# Design review: a nanobody against a bacterial PIN domain-containing protein

The target is a PIN domain-containing protein from bacteria.

Target sequence: MPGSVSGPAVLDASAVLAWLRAEPGAEVVETYLDAAVLSAVNLSEVYQKLAQRGVDADRTLRQLRTLGIRAEPVTAADAVTAATLWPATRAAGLSLGDRCCLALATRLDGPAITADTAWTALDVGVTVVPIR

Starting nanobody, numbered sequentially along the chain: QVQLQESGGGLVQAGGSLRLSCAASGRDFSRYNMGWFRQAPGKEREFVAAVLRSGGLTYYADSVKGRFTISRDNAKNTVFLQMNSLKPEDTAVYYCAGLKANLNIDRPEEYEYWGKGTQVTVSS

In silico complex, binder last:
Amino acid sequence: MPGSVSGPAVLDASAVLAWLRAEPGAEVVETYLDAAVLSAVNLSEVYQKLAQRGVDADRTLRQLRTLGIRAEPVTAADAVTAATLWPATRAAGLSLGDRCCLALATRLDGPAITADTAWTALDVGVTVVPIR
Amino acid sequence: QVQLQESGGGLVQAGGSLRLSCAASGRDFSRYNMGWFRQAPGKEREFVAAVLRSGGLTYYADSVKGRFTISRDNAKNTVFLQMNSLKPEDTAVYYCAGLKANLNIDRPEEYEYWGKGTQVTVSS
Repeated sequence: MPGSVSGPAVLDASAVLAWLRAEPGAEVVETYLDAAVLSAVNLSEVYQKLAQRGVDADRTLRQLRTLGIRAEPVTAADAVTAATLWPATRAAGLSLGDRCCLALATRLDGPAITADTAWTALDVGVTVVPIR
Repeated sequence: QVQLQESGGGLVQAGGSLRLSCAASGRDFSRYNMGWFRQAPGKEREFVAAVLRSGGLTYYADSVKGRFTISRDNAKNTVFLQMNSLKPEDTAVYYCAGLKANLNIDRPEEYEYWGKGTQVTVSS
């Protein structure tokens, strides 16, 4: 039901990082930031990437929360959904974190927002929005 | 390069209002997040408010939430700060600044371009 997707946008780590760094596609991410969510696994990835570059990751994540971007836990059901996504996503090299993002999008009935264009060719049962 | 010029400062009684404007000249205004900072005598420059380049997302320092509203008009290359319910502690020179990144929007050392400032004085 294309025009009736009502769930929040689910950002993967690549989309959040592109926005934070003002990379190409950041302006697309901005259109989805109101009430956006990310999986706790993708939160971990964002934190790690920021810390690796010497960025104050704790401060940055607080700013994301102030914007209304919230982290969602990975439920046991999400974990199973992520596992069921493996056959459709293996050849494109999607990580467990990527599949957790897709599982969350499935549970919340919202689009998955990513900088990874490989997702757009996959039959994963959710709307994928590439930012570039 | 962006050049910034603030206006609208002045003397106002406590409880009053002022509206600051920041005119930007140069190319690429629409690609910058815009912030307002202020500096009282003897104090460090502190964050007041910021508005992202899209114009839809805003940040405020806790001390001004509910009293100040930041906005921007990309067609006119202008950013505004509406200041209501002013208090003597709001007395400061107010600076407009520009930043491309979305990291650390409340840190003055991250901002690339700065205006010359406009004085706001709130009397009791």

All structures and outcomes here are computed, with effects judged from interface scores rather than by experiment.

## 1. L52N/L103G

The starting design, the first reference, has no reliable pose, so its Leu52 (CDR2) and Leu103 (CDR3) have no assignable contacts. Replacing them with asparagine and glycine is inferior by the score. The mutant also lacks a dependable pose, leaving the decline unexplained.

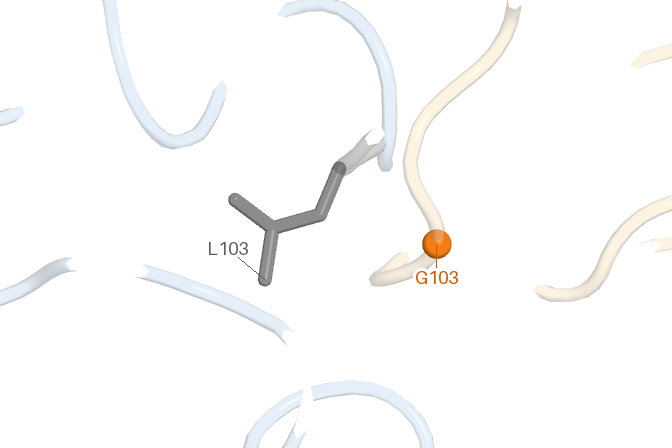
L103G is shown with the old side chain gray and the new residue orange; target residues, otherwise blue, are too distant to appear. Each close-up shows one of several predicted models, with close polar atoms joined by dashes; the text counts only contacts that most of the models share.

## 2. L103P/I105T/R107Y

These mutations alter three CDR3 residues with no known partners. By the score, the mutant is inferior. Its placement remains uncertain, so contacts offer no explanation.

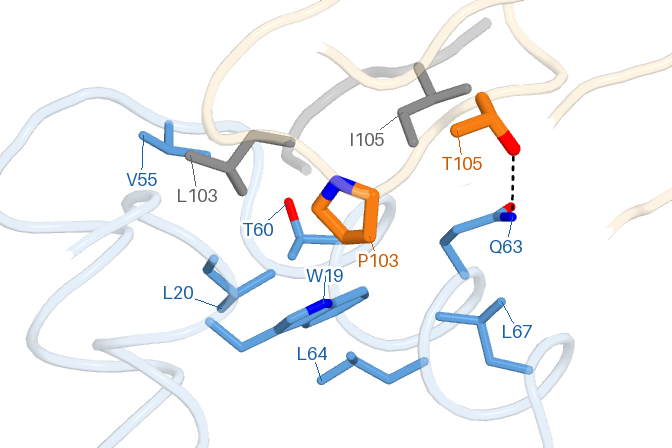
L103P and I105T are shown with target residues including Trp19, Leu20, Val55 and Gln63.

## 3. L52E/R107Y

Binder Leu52 becomes acidic and Arg107 loses its positive charge; neither has defined contacts. The result is inferior by the score. No credible pose emerges to show whether charge is responsible.

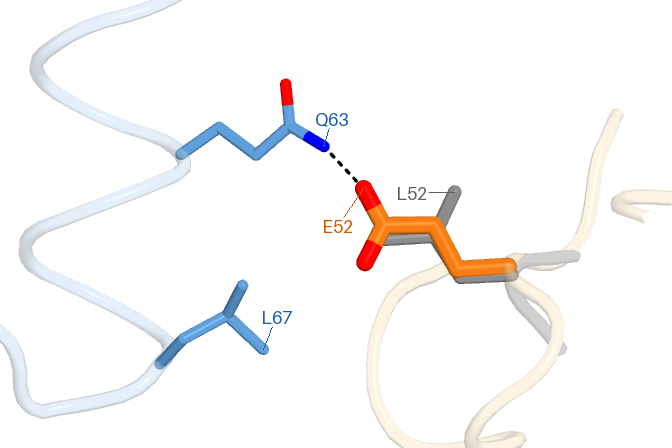
L52E is shown with target Gln63 and Leu67.

## 4. R53W/I105T

Binder Arg53 (CDR2) and Ile105 (CDR3), both without established contacts, become tryptophan and threonine. This mutant is far superior by the score and becomes the reference.

A defined pose appears, in which Trp53 lies against target Trp19, Ala22, Ala26 and Glu27 and hydrogen-bonds to the Trp19 backbone. The indole offers both a broad nonpolar face and a hydrogen-bond donor, so it plausibly anchors the nanobody. Binder Thr105 makes no lasting contact, although neither mutation is tested alone.

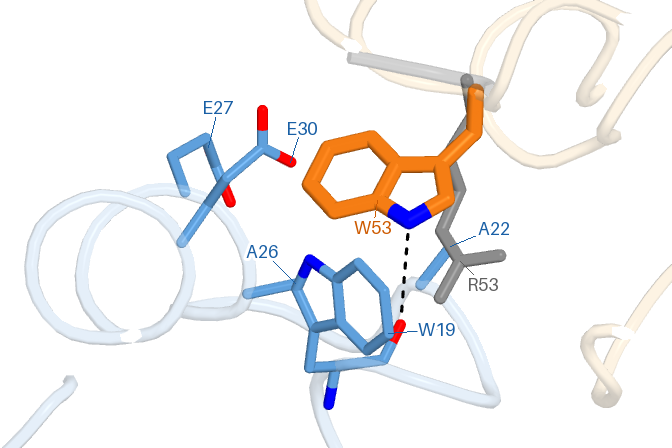
R53W is shown with target Trp19, Ala22, Ala26, Glu27 and Glu30.

## 5. Y59D/R107Y

Binder Tyr59 (CDR2) grazes target Leu67, while Arg107 forms a salt bridge with target Asp56 and rests against the like-charged Arg59. Mutating both proves far inferior by the score. The pose becomes uncertain, perhaps because the salt bridge and an aromatic surface disappear together.

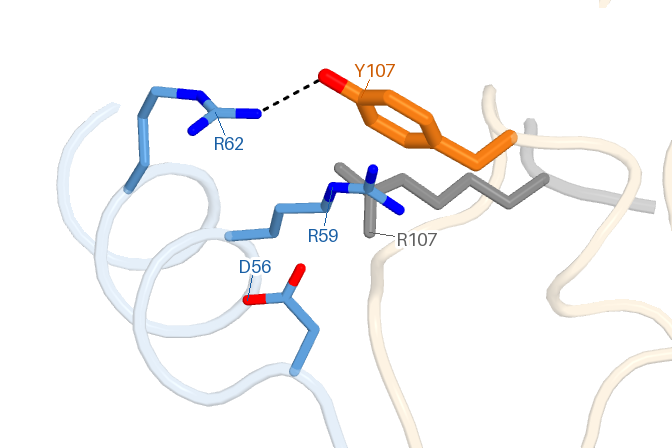
R107Y is shown with target Asp56, Arg59 and Arg62.

## 6. N33I/N102D/N104L

Asn33 in CDR1 has no persistent contact. In CDR3, Asn102 touches target Val55, and Asn104 hydrogen-bonds to target Arg59 and Thr60. The score rates the mutant far inferior, and it has no reliable placement. Leucine cannot make Asn104's side-chain hydrogen bonds, but either accompanying mutation could be responsible.

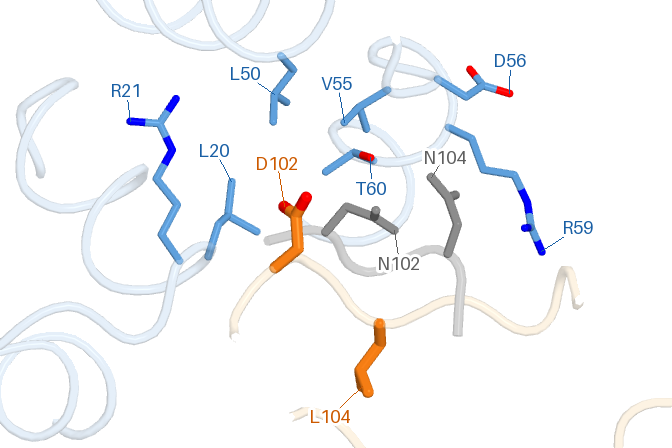
N102D and N104L are overlaid on the reference pose near target Arg21, Val55, Arg59 and Thr60.

## 7. A101Y/N104Y

Tyrosines replace CDR3 Ala101, which sits against target Arg21, and Asn104, the partner of target Arg59 and Thr60. This pair is far inferior by the score. The pose is no longer defined, possibly because the rings crowd the loop against the target.

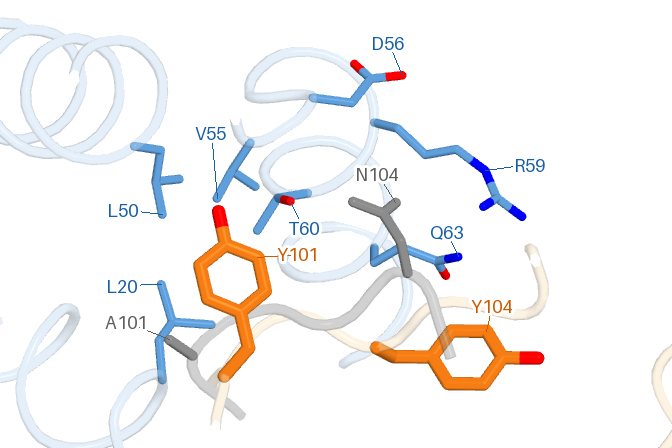
A101Y and N104Y are overlaid on the reference pose near target Leu20, Val55, Arg59 and Thr60.

## 8. L52N/G56L/N104L

Binder Leu52 contacts target Trp19, Gly56 (CDR2) has no steady partner, and Asn104 bonds to target Arg59 and Thr60. The mutant is superior by the score, and all three mutations enter the reference.

The pose shifts. Leu56 meets target Trp19, Glu30 and Leu67, while Asn52 only brushes Trp19 and Leu104 skims target Val55. Binder Leu57 gains contact with target Trp19 and Gln63, and the Thr58 backbone bonds to Gln63. New nonpolar packing on the target's helices probably outweighs the losses, which include Asn104's hydrogen bonds and one from binder Ser54 to target Glu30.

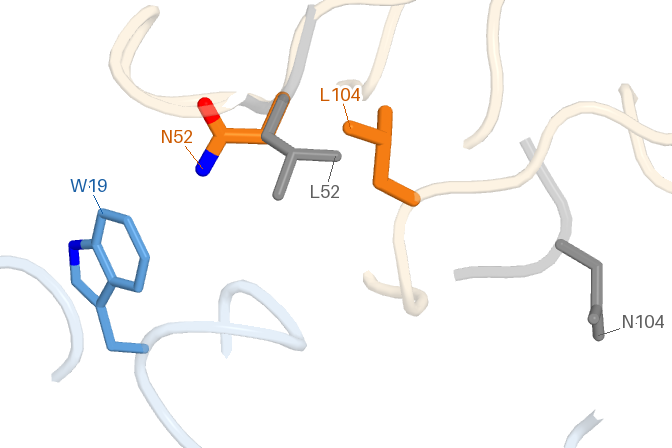
N104L and L52N are shown with target Trp19.

## 9. L56V/Y59L/N102K

Binder Leu56 covers target Trp19, Glu30 and Leu67, and Tyr59 now leans on target Arg59 and bonds to Thr60. Binder Asn102 hydrogen-bonds to target Arg53 and, backbone to backbone, to Arg21. By the score, this combination is far inferior.

Val56 no longer reaches Glu30, Leu59 loses the Thr60 bond, and Lys102 keeps only the backbone bond. These losses may add up, and lysine probably sits poorly near two target arginines.

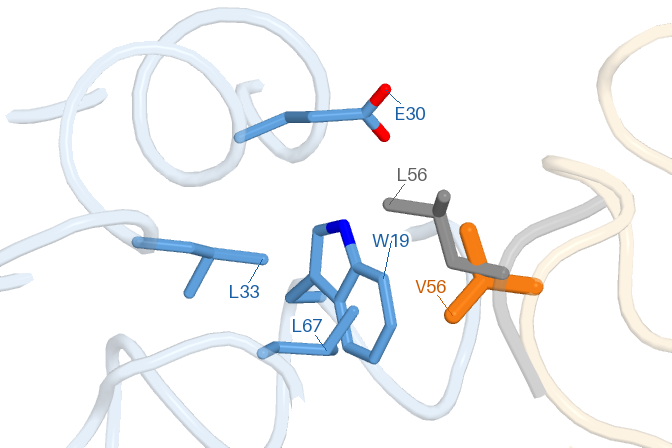
L56V is shown with target Trp19, Glu30, Leu33 and Leu67.

## 10. S54Q/L57P/Y59F

In CDR2, Ser54 lightly touches target Trp19 and Glu30, Leu57 contacts target Trp19 and Gln63, and Tyr59 engages target Arg59 and Thr60. The mutant comes out far inferior by the score, with no trustworthy pose. Proline may distort the backbone, and phenylalanine lacks tyrosine's hydrogen-bonding hydroxyl, but the effects cannot be separated.

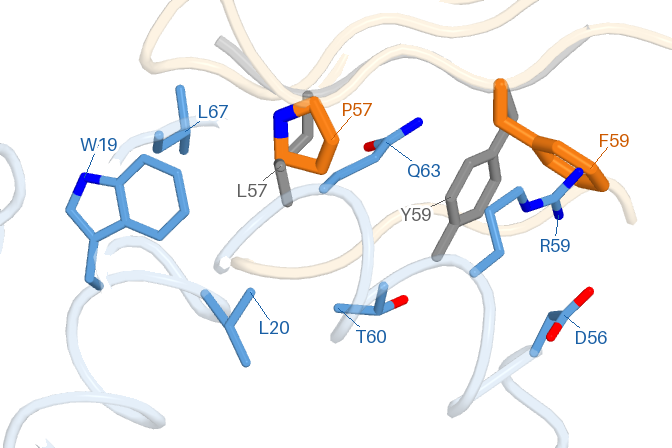
L57P and Y59F are overlaid on the reference pose near target Trp19, Arg59, Thr60 and Gln63.

## 11. S30T/L103G

Ser30 in CDR1 has no stable contact, whereas binder Leu103 nestles among target Leu20, Arg21, Leu50, Arg53 and Val55. Superior by the score, this mutant becomes the reference.

Thr30 grazes target Ala22, and Gly103 only skims target Val55, Thr60 and Gln63. Binder Ser54 regains its bond to target Glu30, Leu57 reaches target Leu67, and Ala101 meets target Arg21. Binder Thr58 and Tyr59 lose their hydrogen bonds, and Arg31 loses a salt bridge to target Glu27.

These contacts do not clearly explain the gain. Glycine may let CDR3 settle differently, though any benefit seems to depend on context, since mutant 1 also carries it.

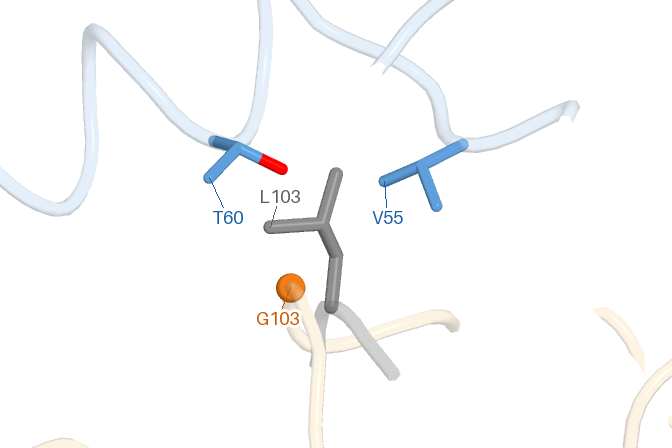
L103G is shown with target Val55 and Thr60.

## 12. R31L/W53L

Leucines replace Arg31 (CDR1), in marginal contact with target Ala22, and Trp53, which covers target Trp19, Ala22, Ala26 and Glu27. The outcome is far inferior by the score, and no clear pose remains. Losing Trp53 is the likelier cause, as leucine supplies neither its flat surface nor its side-chain donor.

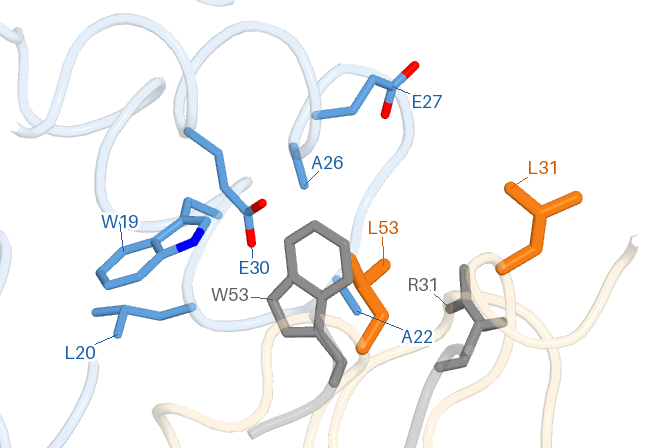
W53L and R31L are shown with target residues including Trp19, Ala22, Ala26 and Glu27.

## 13. W53R/G103L

Binder Trp53, on the target's Trp19 patch, and Gly103, lightly touching target Val55, Thr60 and Gln63, revert to their starting identities. This reversion is far inferior by the score and cannot be placed reliably. Earlier references hold a pose with Leu103, which again points to the missing tryptophan.

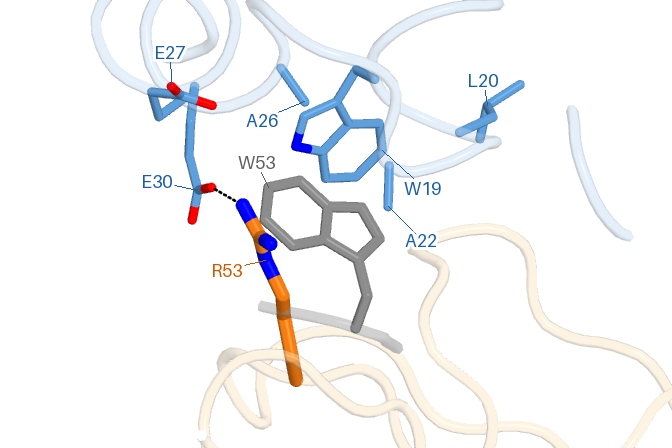
W53R is shown with target residues including Trp19, Ala22, Glu27 and Glu30.

## 14. L56W/L104Y/D106S

Binder Leu56 lies against target Trp19, Glu30 and Leu67. In CDR3, Leu104 now contacts target Gln63, with a backbone hydrogen bond, and Asp106 forms a salt bridge with target Arg59. The score marks the mutant as far inferior. Its pose is unresolved, which could reflect crowding by two larger rings, the missing charge, or both.

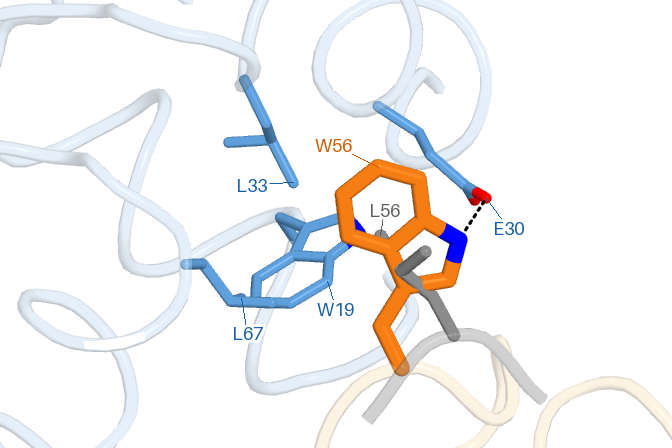
L56W is shown with target Trp19, Glu30, Leu33 and Leu67.

## 15. L56G/N102D/G103I

Binder Leu56 spans target Trp19, Glu30 and Leu67, while Gly103 makes only glancing contacts. Binder Asn102 touches target Arg21 and Val55 and shares a backbone hydrogen bond with Leu20. The mutant is far inferior by the score.

Asp102 keeps the backbone bond and forms salt bridges with target Arg21 and Arg53, and Ile103 meets target Leu50, Val55 and Thr60. Gly56, however, retains only a faint touch on Leu67. The added contacts apparently fail to offset the lost leucine, or carry costs of their own.

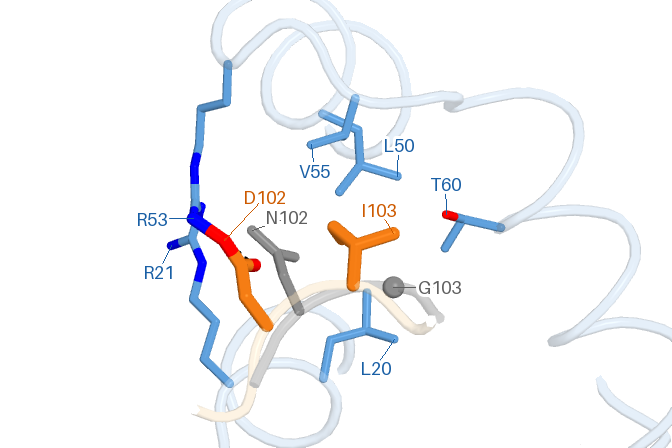
N102D and G103I are shown with target residues including Arg21, Leu50, Arg53 and Val55.

## 16. A101W/D106Y

Aromatics replace binder Ala101, beside target Arg21, and Asp106, paired with target Arg59. By the score, the result is far inferior.

In a shifted pose, Trp101 lies on target Ala22, Glu23 and Pro24, and Tyr106 on target Gly54 and Asp56. Binder Thr58 gains backbone hydrogen bonds, but the salt bridge goes, as do the bonds from binder Ser54 and Asn102. The added bulk probably displaces the nanobody from a better fit.

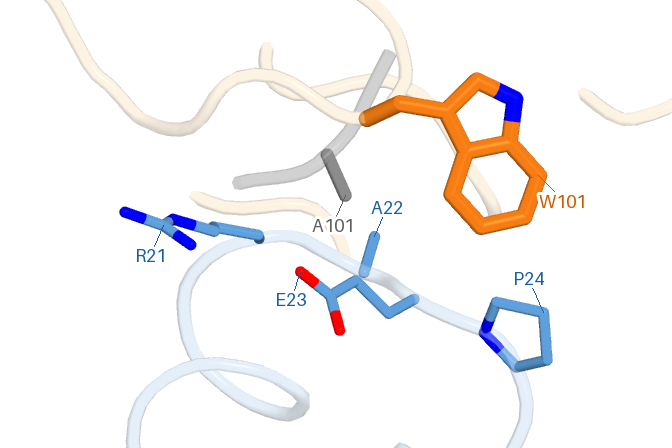
A101W is shown with target Arg21, Ala22, Glu23 and Pro24.

## 17. L56G/N102T

Glycine replaces binder Leu56, which contacts target Trp19, Glu30 and Leu67, and threonine replaces Asn102, which engages target Leu20, Arg21 and Val55. This mutant is inferior by the score.

Gly56 merely brushes Glu30 and Leu67, while Thr102 keeps Leu20 and Val55 but loses Arg21. Together with mutant 15, this suggests that Leu56 matters, although position 102 changes both times.

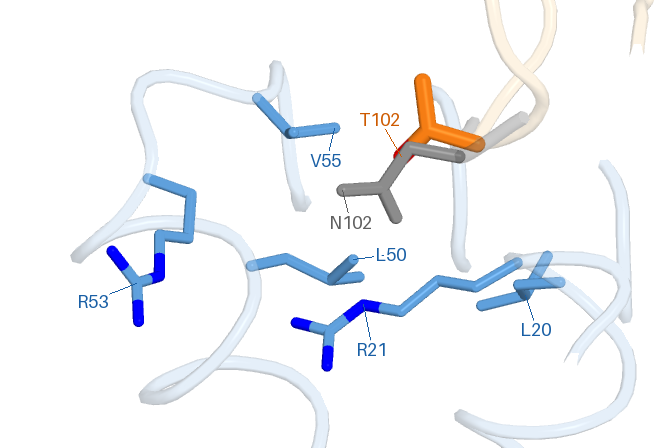
N102T is shown with target Leu20, Arg21, Leu50, Arg53 and Val55.

## The best design and what the target wants

Mutant 11 is the best overall and is far superior to the start by the score. It carries S30T/L52N/R53W/G56L/L103G/N104L/I105T, and its interface is predicted with confidence.

Final sequence: QVQLQESGGGLVQAGGSLRLSCAASGRDFTRYNMGWFRQAPGKEREFVAAVNWSGLLTYYADSVKGRFTISRDNAKNTVFLQMNSLKPEDTAVYYCAGLKANGLTDRPEEYEYWGKGTQVTVSS

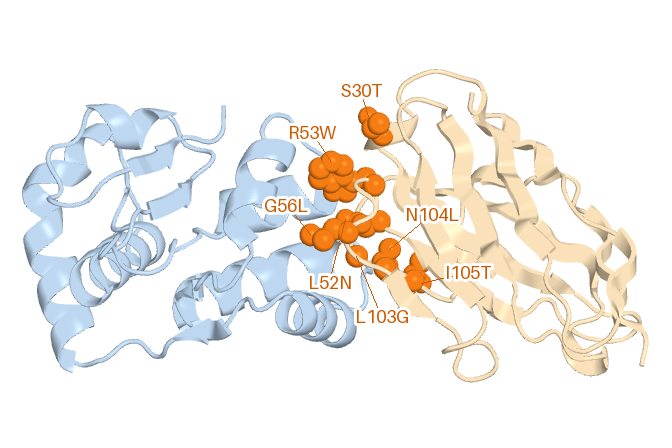
The final complex is shown with the target pale blue, the binder pale orange and side chains that differ from the start as orange spheres.

The predictions favor a largely nonpolar CDR2 surface around target Trp19. That means tryptophan at binder position 53, for packing and a hydrogen bond to the target backbone, and leucines at 56 and 57 that span target Trp19 and Leu67. Alongside them, the small, polar Ser54 bonds to target Glu30, and the aromatic Tyr59 rests on target Arg59.

In CDR3, they favor small residues at 101 and 103, asparagine at 102 and leucine at 104, the last two making backbone bonds to target Leu20 and Gln63, respectively. An acidic residue at 106 complements target Arg59.

The predictions argue against replacing binder Trp53, shrinking or enlarging Leu56, and putting proline at 57 or aromatics at 101, 104 or 106. Extra salt bridges do not guarantee better predicted binding. Because every mutant combines mutations, these preferences for individual positions remain inferences.